Minibinder variants against an ABM domain-containing protein

Target, an ABM domain-containing protein: MKAKVAVFGSLRFPPDNTEKVLPHLNALVRSTHENDGCIAYDVAEDPFDKGLIRFSELWPNRESLNDHLSAPHIKPWREQAKKYGLSERVFNSCDLLSDSVAV

Starting minibinder, 90 residues: SVKKLTPEEIEALKIQANTIGEMDLELYKIHYVYENLYEEAVENGDKKKAAEYKAILDELNVMIDALESMVGAIEKELKQQIVYVYALIH

Predicted starting complex, target first:
């Protein structure tokens, strides 16, 4: 499967809630890989900005990305994000002109 | 029924979805404040305040659900126009 869409984003939670939200983020990552057809779906804490969670994603097309965002398995994640104090949500996507290559 | 939208109409839908997404996040922030107040009232045994805060949380959840449904409807319309809006809700 070739990537046609790249997504880069971040979510912000109160620093004290980071450990509490991580298991729910892990569940989201697993469910996304199992159900939504992402090529890459990488989530990590920012090592220098506690509370900031960064996302790097590759999708085969925009249809798959859109279907992911409306998928039923996202609702449990949104409830946890609401519970633990999501305060920033910044996501951008780009259409890729060619296949991704290692550099 | 699907009709072809002009580029200007498509851009307006993208702006609307973004604006609704920003409102959704502001409601999340307010919800978190009342969630903490609710938890404190429960911990303190203040049943009257806990009930008041719970009612506010229920109202916020109704509004949040409505906003997220509106974004979903806009995304569906944009998909029919062979255009995909950058996702506002992760």
């Amino acid at each position: 499967m070739k990537a046609k869409v790249a997504v880069f984003g971040s979510l912000r939670f109160p620093p004290d809630n980071t450990e509490k939200v991580l298991p729910h983020l892990n569940a989201l990552v697993r469910s996304t890989h199992e159900n939504d057809g992402c090529i890459a779906y990488d989530v990590a804490e920012d090592p220098f900005d506690k509370g900031l969670i960064r996302f790097s994603e590759l999708w085969p097309n925009r249809e798959s990305l859109n279907d992911h965002l409306s998928a039923p398995h996202i609702k449990p994640w949104r409830e946890q994000a609401k519970k633990y104090g999501l305060s920033e949500r910044v996501f951008n996507s780009c259409d890729l002109l060619s296949d991704s290559v290692a550099v | 029924s699907v009709k072809k939208l002009t580029p200007e109409e498509i851009e307006a839908l993208k702006i609307q979805a973004n604006t609704i997404g920003e409102m959704d996040l502001e409601l999340y922030k307010i919800h978190y404040v009342y969630e903490n107040l609710y938890e404190e009232a429960v911990e303190n045994g203040d049943k009257k305040k806990a009930a008041e805060y719970k009612a506010i949380l229920d109202e916020l959840n109704v509004m949040i659900d409505a906003l997220e449904s509106m974004v979903g409807a806009i995304e569906k319309e944009l998909k029919q126009q062979i255009v995909y809006v950058y996702a506002l809700i992760h």

The site spanned target helices, strands and loops. The binder's first helix lay along target residues Lys82 to Arg89, its second helix reached target Lys82 and the acidic pair Glu63 and Asp67, and its C-terminal loop extended toward target Trp77 and Phe91. All structures and binding effects here came from computation, with none measured. Each variant was compared with the parent sequence, meaning the best design up to that point, and all edits were to the binder.

His31 to Phe with Glu35 to Asn, both in the first helix, scored above the starting design and was carried forward. Phe31 rested against target Lys82 as histidine had, while Asn35 brushed target Lys83 where glutamate had no stable partner. A less polar ring may suit the lysine's hydrocarbon stem, though neither edit was tested alone.

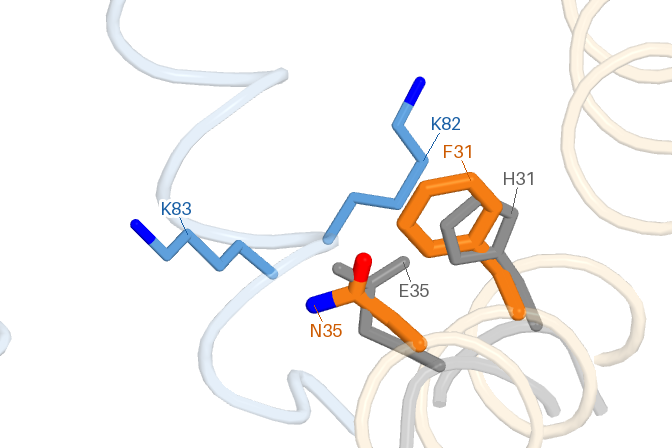
His31 to Phe and Glu35 to Asn beside target Lys82 and Lys83, with old side chains gray, new ones orange and target residues blue. Only one of the repeated predictions is pictured each time, with dashes for its possible hydrogen bonds; some don't hold up in repeat predictions, and the text doesn't count them.

Glu75 to Ser with Ile89 to Tyr was predicted to strengthen binding, and both edits joined the parent sequence. In the second helix, the previously unengaged position 75 now hydrogen-bonded to target Asn66. In the loop, Tyr89 kept isoleucine's contacts with target Leu69 and Phe91, added Val7 and Leu65, and hydrogen-bonded to Glu57. Tyrosine plausibly suits this hydrophobic patch with an acidic edge. Binder Asp24 lost its salt bridge to target Arg89.

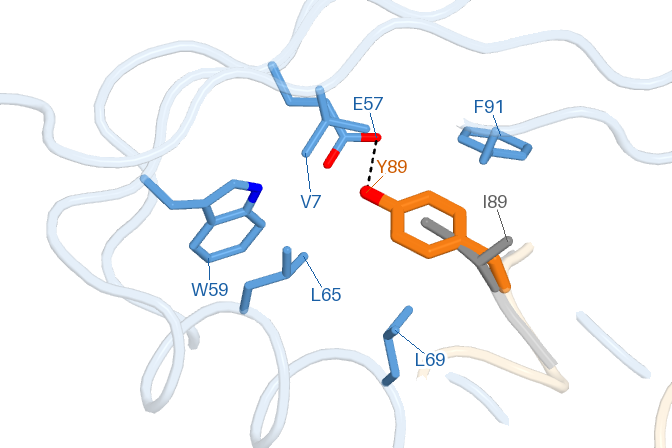
Ile89 to Tyr among target Val7, Glu57, Trp59, Leu65, Leu69 and Phe91.

Tyr32 to Thr with His90 to Val scored about level with the parent sequence, which was retained. Tyr32 had covered target Pro14 and Lys83 to Gly85 and hydrogen-bonded to Asn17; threonine kept only Gly85. Val90 replaced histidine's glancing contacts with packing against target Leu28 and Phe55 and a backbone hydrogen bond to Trp77. A loss and a gain may have cancelled.

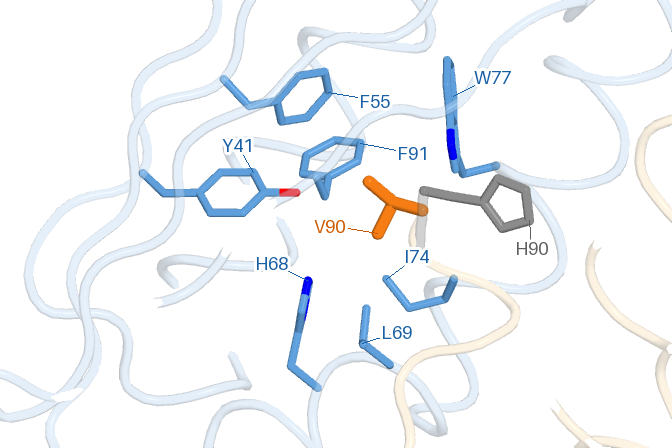
His90 to Val with surrounding target residues including Phe55, Leu69 and Trp77.

Asp24 to Ala with Tyr32 to Val scored far below the parent sequence. Asp24 had only grazed target Arg89, whereas Tyr32 had made broad contact around target Gly85. The variant could not be placed reliably on the target, so its contacts offered no explanation.

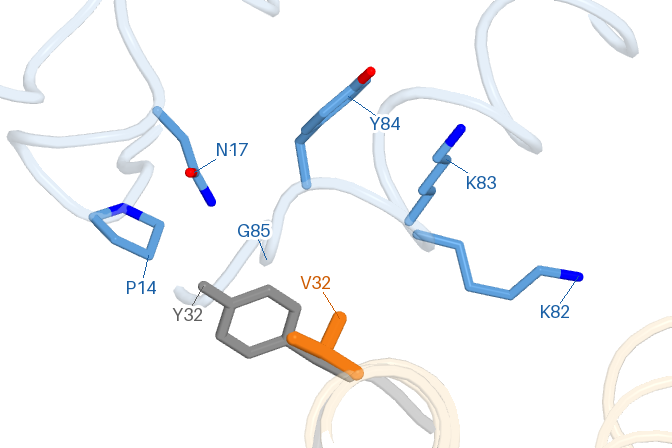
Tyr32 to Val, overlaid on the parent sequence's pose, near target Pro14, Asn17 and Lys82 to Gly85.

Tyr28 to Phe with Lys29 to Phe was predicted to weaken binding sharply. Both first-helix positions kept their partners, with Phe28 adding target Arg78 and Ala81 and Phe29 adding target Gly85. Elsewhere, hydrogen bonds from binder Ser75 to target Asn66 and from the binder's Leu88 backbone to target Arg78 disappeared. The extra hydrophobic contact apparently did not make up for the polar groups removed.

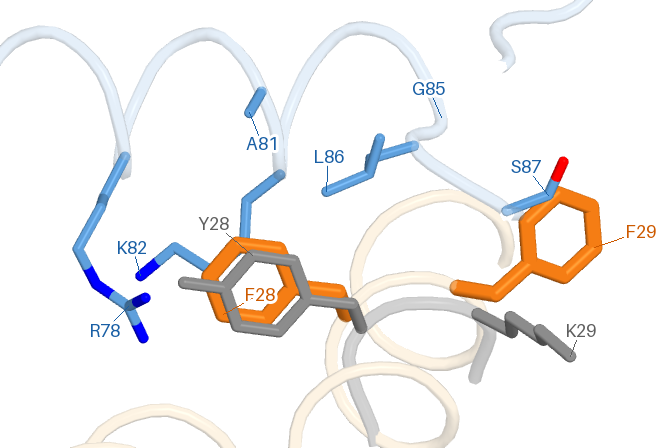
Tyr28 to Phe and Lys29 to Phe near target Arg78, Ala81, Lys82 and Gly85 to Ser87.

Ser75 to Asp with Tyr89 to Ile scored below the parent sequence. Asp75 lost the hydrogen bond to target Asn66, and Ile89 held only target Leu69, giving up the rest of the patch and the bond to Glu57. This was consistent with a preference for tyrosine, although either edit could have contributed.

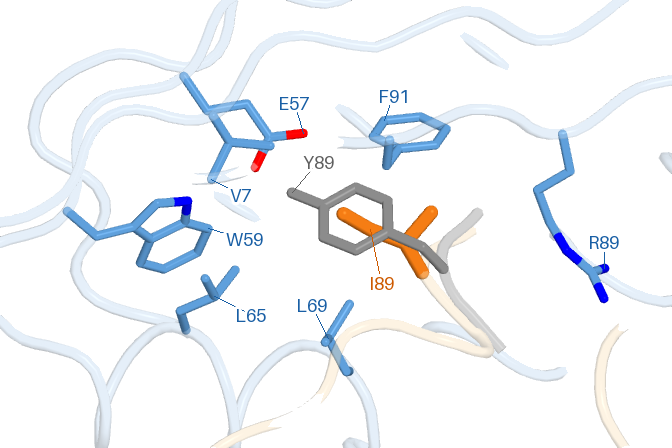
Tyr89 to Ile amid target residues including Val7, Glu57, Leu69 and Phe91.

The variant with Phe31 to Leu and Asn35 to Glu scored far below the parent sequence. Leu31 still lay against target Lys82, and Glu35 lost only a light touch on target Lys83. The pairing of phenylalanine and asparagine again appeared preferable, but such small contact changes did not explain the size of the drop.

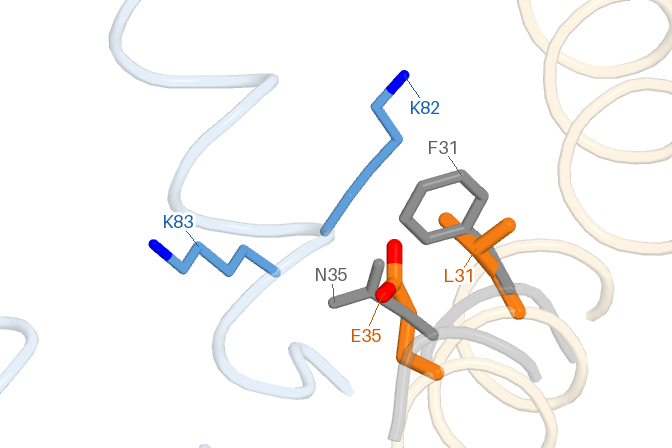
Phe31 to Leu and Asn35 to Glu beside target Lys82 and Lys83.

Leu25 to Tyr with Tyr89 to Trp was predicted to weaken binding. Tyr25 kept leucine's contacts along target Leu86 to Arg89 and added hydrogen bonds to the backbone there. Trp89 left tyrosine's patch for a surface including target Leu11, Trp77 and Arg78, perhaps because the larger ring did not fit. Binder Tyr28 and Lys29 also lost contact with target Leu86 and Ser87, respectively.

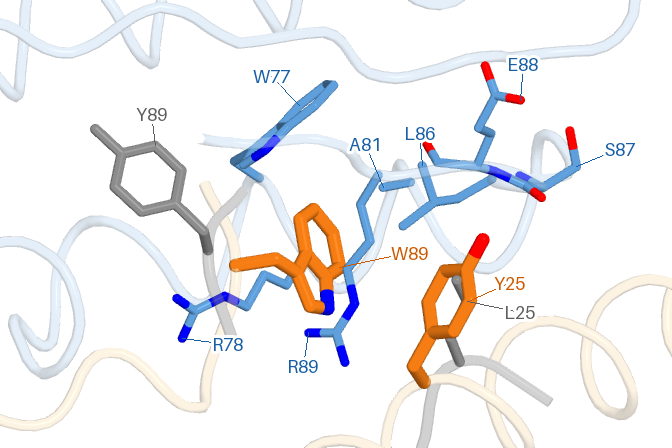
Tyr89 to Trp and Leu25 to Tyr with target Trp77, Arg78, Ala81 and Leu86 to Arg89.

Leu25 to Val with Asn61 to His scored far below the parent sequence. The shorter valine kept target Ser87 and Arg89 but lost Leu86 and Glu88, while His61 preserved the second helix's hydrogen bond to target Lys82. Binder Tyr89 also parted from target Glu57. Thinner packing and that lost bond may both have mattered.

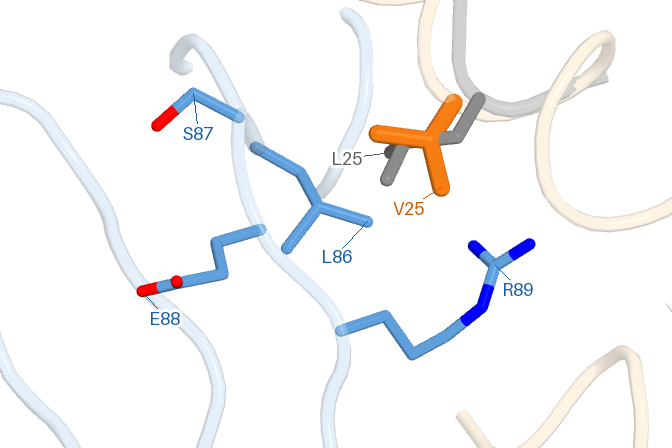
Leu25 to Val against target Leu86, Ser87, Glu88 and Arg89.

With Tyr32 to His and Tyr89 to Ile, binding was predicted to weaken. His32 hydrogen-bonded to the target backbone at Lys83 and Gly85 but no longer reached Pro14 or Asn17. Ile89 merely skimmed target Leu69 and Arg89. The vacated tyrosine patch was a plausible cause, as in the other variant that restored isoleucine.

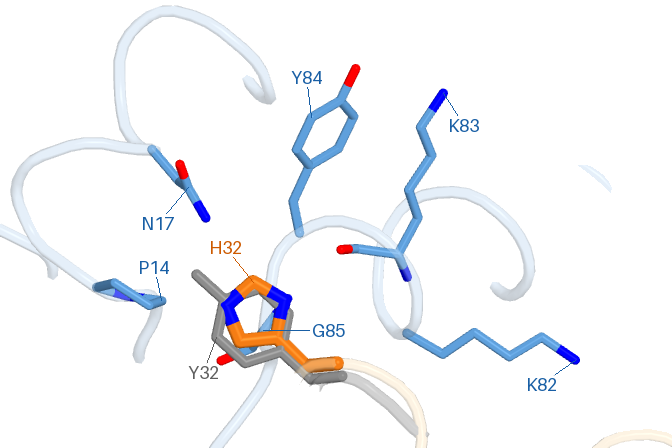
Tyr32 to His near target Pro14, Asn17 and Lys82 to Gly85.

Tyr28 to Gln with Leu88 to Glu scored below the parent sequence. Gln28 retained target Lys82 but lost Leu86. In the loop, position 88 traded its backbone hydrogen bond to target Arg78 for faint contact with Leu69 and Ser70. Binder Lys79 also lost its salt bridge to target Glu63, so the cost may have been spread across the interface.

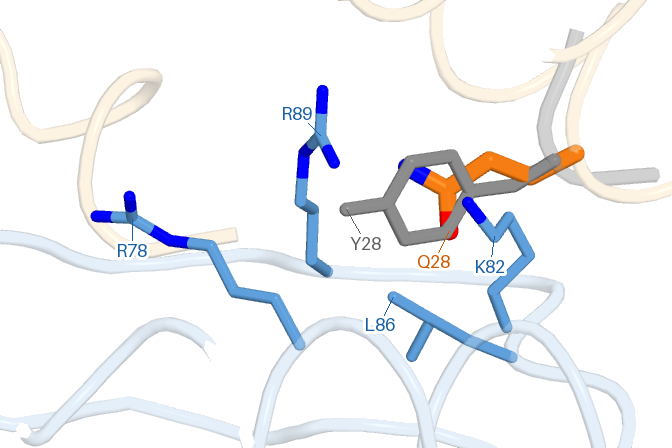
Tyr28 to Gln among target Arg78, Lys82, Leu86 and Arg89.

Tyr28 to Leu with Glu39 to Ala was predicted to weaken binding. Leucine, like glutamine, touched target Lys82 without reaching Leu86, and Ala39 gave up a marginal contact with target Lys83. Hydrophobic character alone seemed insufficient at position 28.

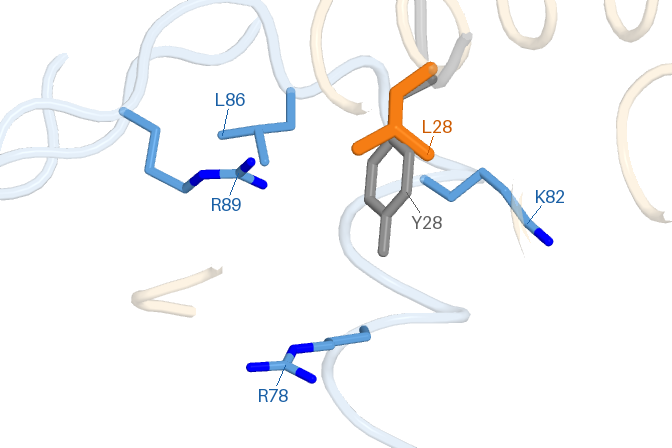
Tyr28 to Leu among target Arg78, Lys82, Leu86 and Arg89.

Glu77 to Ile with His90 to Met scored above the parent sequence and replaced it. Position 77, in the second helix, had no lasting target contact before or after. Where histidine had sat loosely, Met90 settled against target Leu11, Arg78 and Leu86 and made a backbone hydrogen bond to Trp77. A flexible nonpolar chain probably fits there, though an indirect effect of Ile77 remained possible. Binder Lys29 gained a hydrogen bond to the target's Ser87 backbone, while binder Ser75 lost its bond to target Asn66.

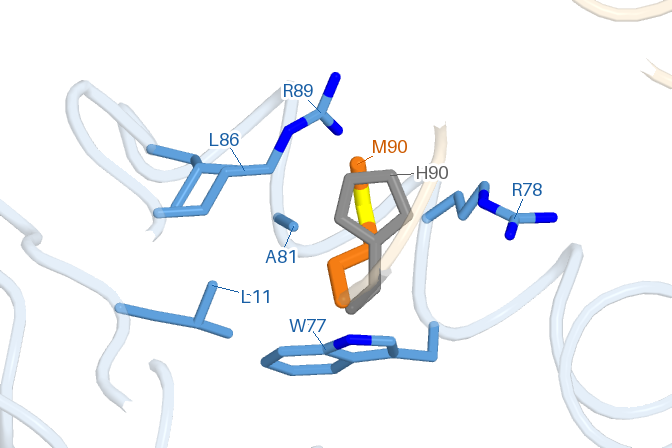
His90 to Met among target Leu11, Trp77, Arg78, Ala81, Leu86 and Arg89.

Ala87 to Lys with Tyr89 to Arg scored far below the new parent sequence. Neither loop position held on to the target: position 87 lost its backbone hydrogen bond to target Arg89, and position 89 left the patch around target Leu69. Positive charges may be poorly tolerated beside that arginine and a largely nonpolar surface.

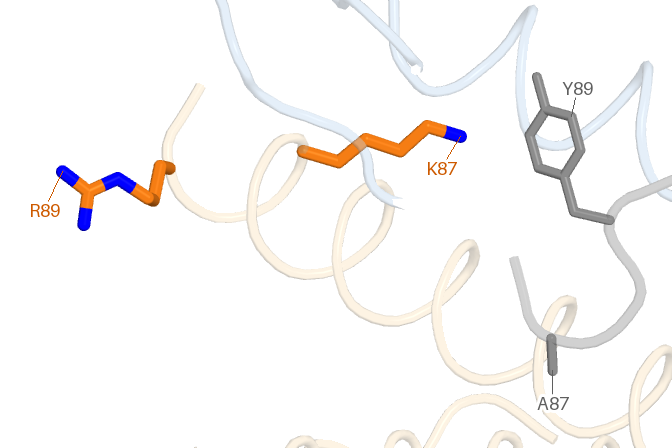
Tyr89 to Arg and Ala87 to Lys, with the old binder overlaid on the new pose.

Tyr28 to Gln with Lys79 to Thr was predicted to weaken binding greatly. Gln28 again lost target Leu86. Thr79 hydrogen-bonded to target Asn66 in place of lysine's salt bridges to Glu63 and Asp67, suggesting that a short neutral side chain served this acidic pair poorly.

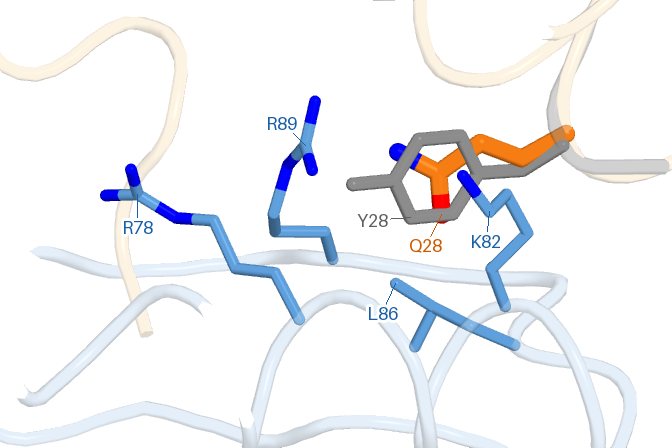
Tyr28 to Gln beside target Arg78, Lys82, Leu86 and Arg89.

Glu68 to Gln with Lys79 to Tyr, both in the second helix, scored below the parent sequence. Gln68 lost a slight contact with target Arg78. Tyr79 lay against target Glu63 and Asn66 and hydrogen-bonded to Glu63, but the salt bridges were gone, again pointing to the value of a positive charge.

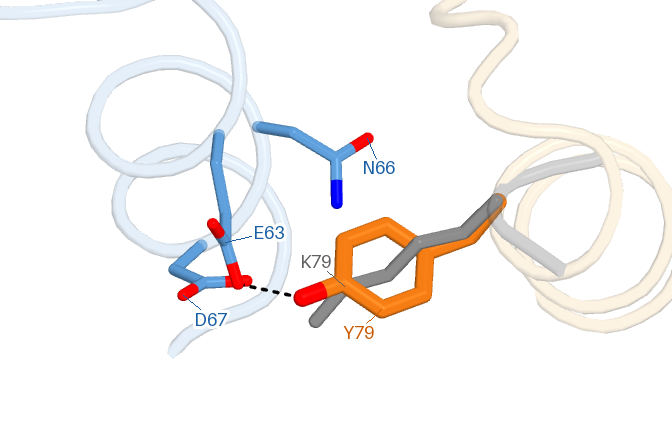
Lys79 to Tyr beside target Glu63, Asn66 and Asp67.

The best design scored far above the start and carried His31 to Phe, Glu35 to Asn, Glu75 to Ser, Glu77 to Ile, Ile89 to Tyr and His90 to Met.

Its sequence: SVKKLTPEEIEALKIQANTIGEMDLELYKIFYVYNNLYEEAVENGDKKKAAEYKAILDELNVMIDALESMVGAISKILKQQIVYVYALYM

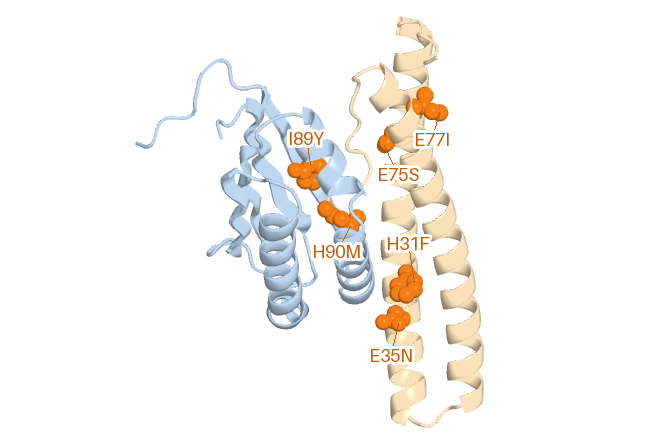
The whole final complex, with the target pale blue, the binder pale orange and side chains that differ from the start as orange spheres.

Because edits came in pairs, preferences at single positions are inferences. In the binder's loop, the predictions favored Tyr89, combining hydrophobic packing with a hydrogen bond to target Glu57, and nonpolar Met90, with backbone hydrogen bonds from positions 87, 88 and 90. On the first helix they favored Leu25, Tyr28, Lys29 and Phe31 along target Lys82 to Arg89, with neutral Asn35 nearby. Binder Tyr32 made broad contact, though threonine was tolerated alongside Val90. On the second helix they favored positively charged Lys79 facing target Glu63 and Asp67. They disfavored variants that shortened binder position 25, replaced Tyr28 or Tyr89, neutralized Lys79 or put charges at positions 87 to 89, even when new contacts formed.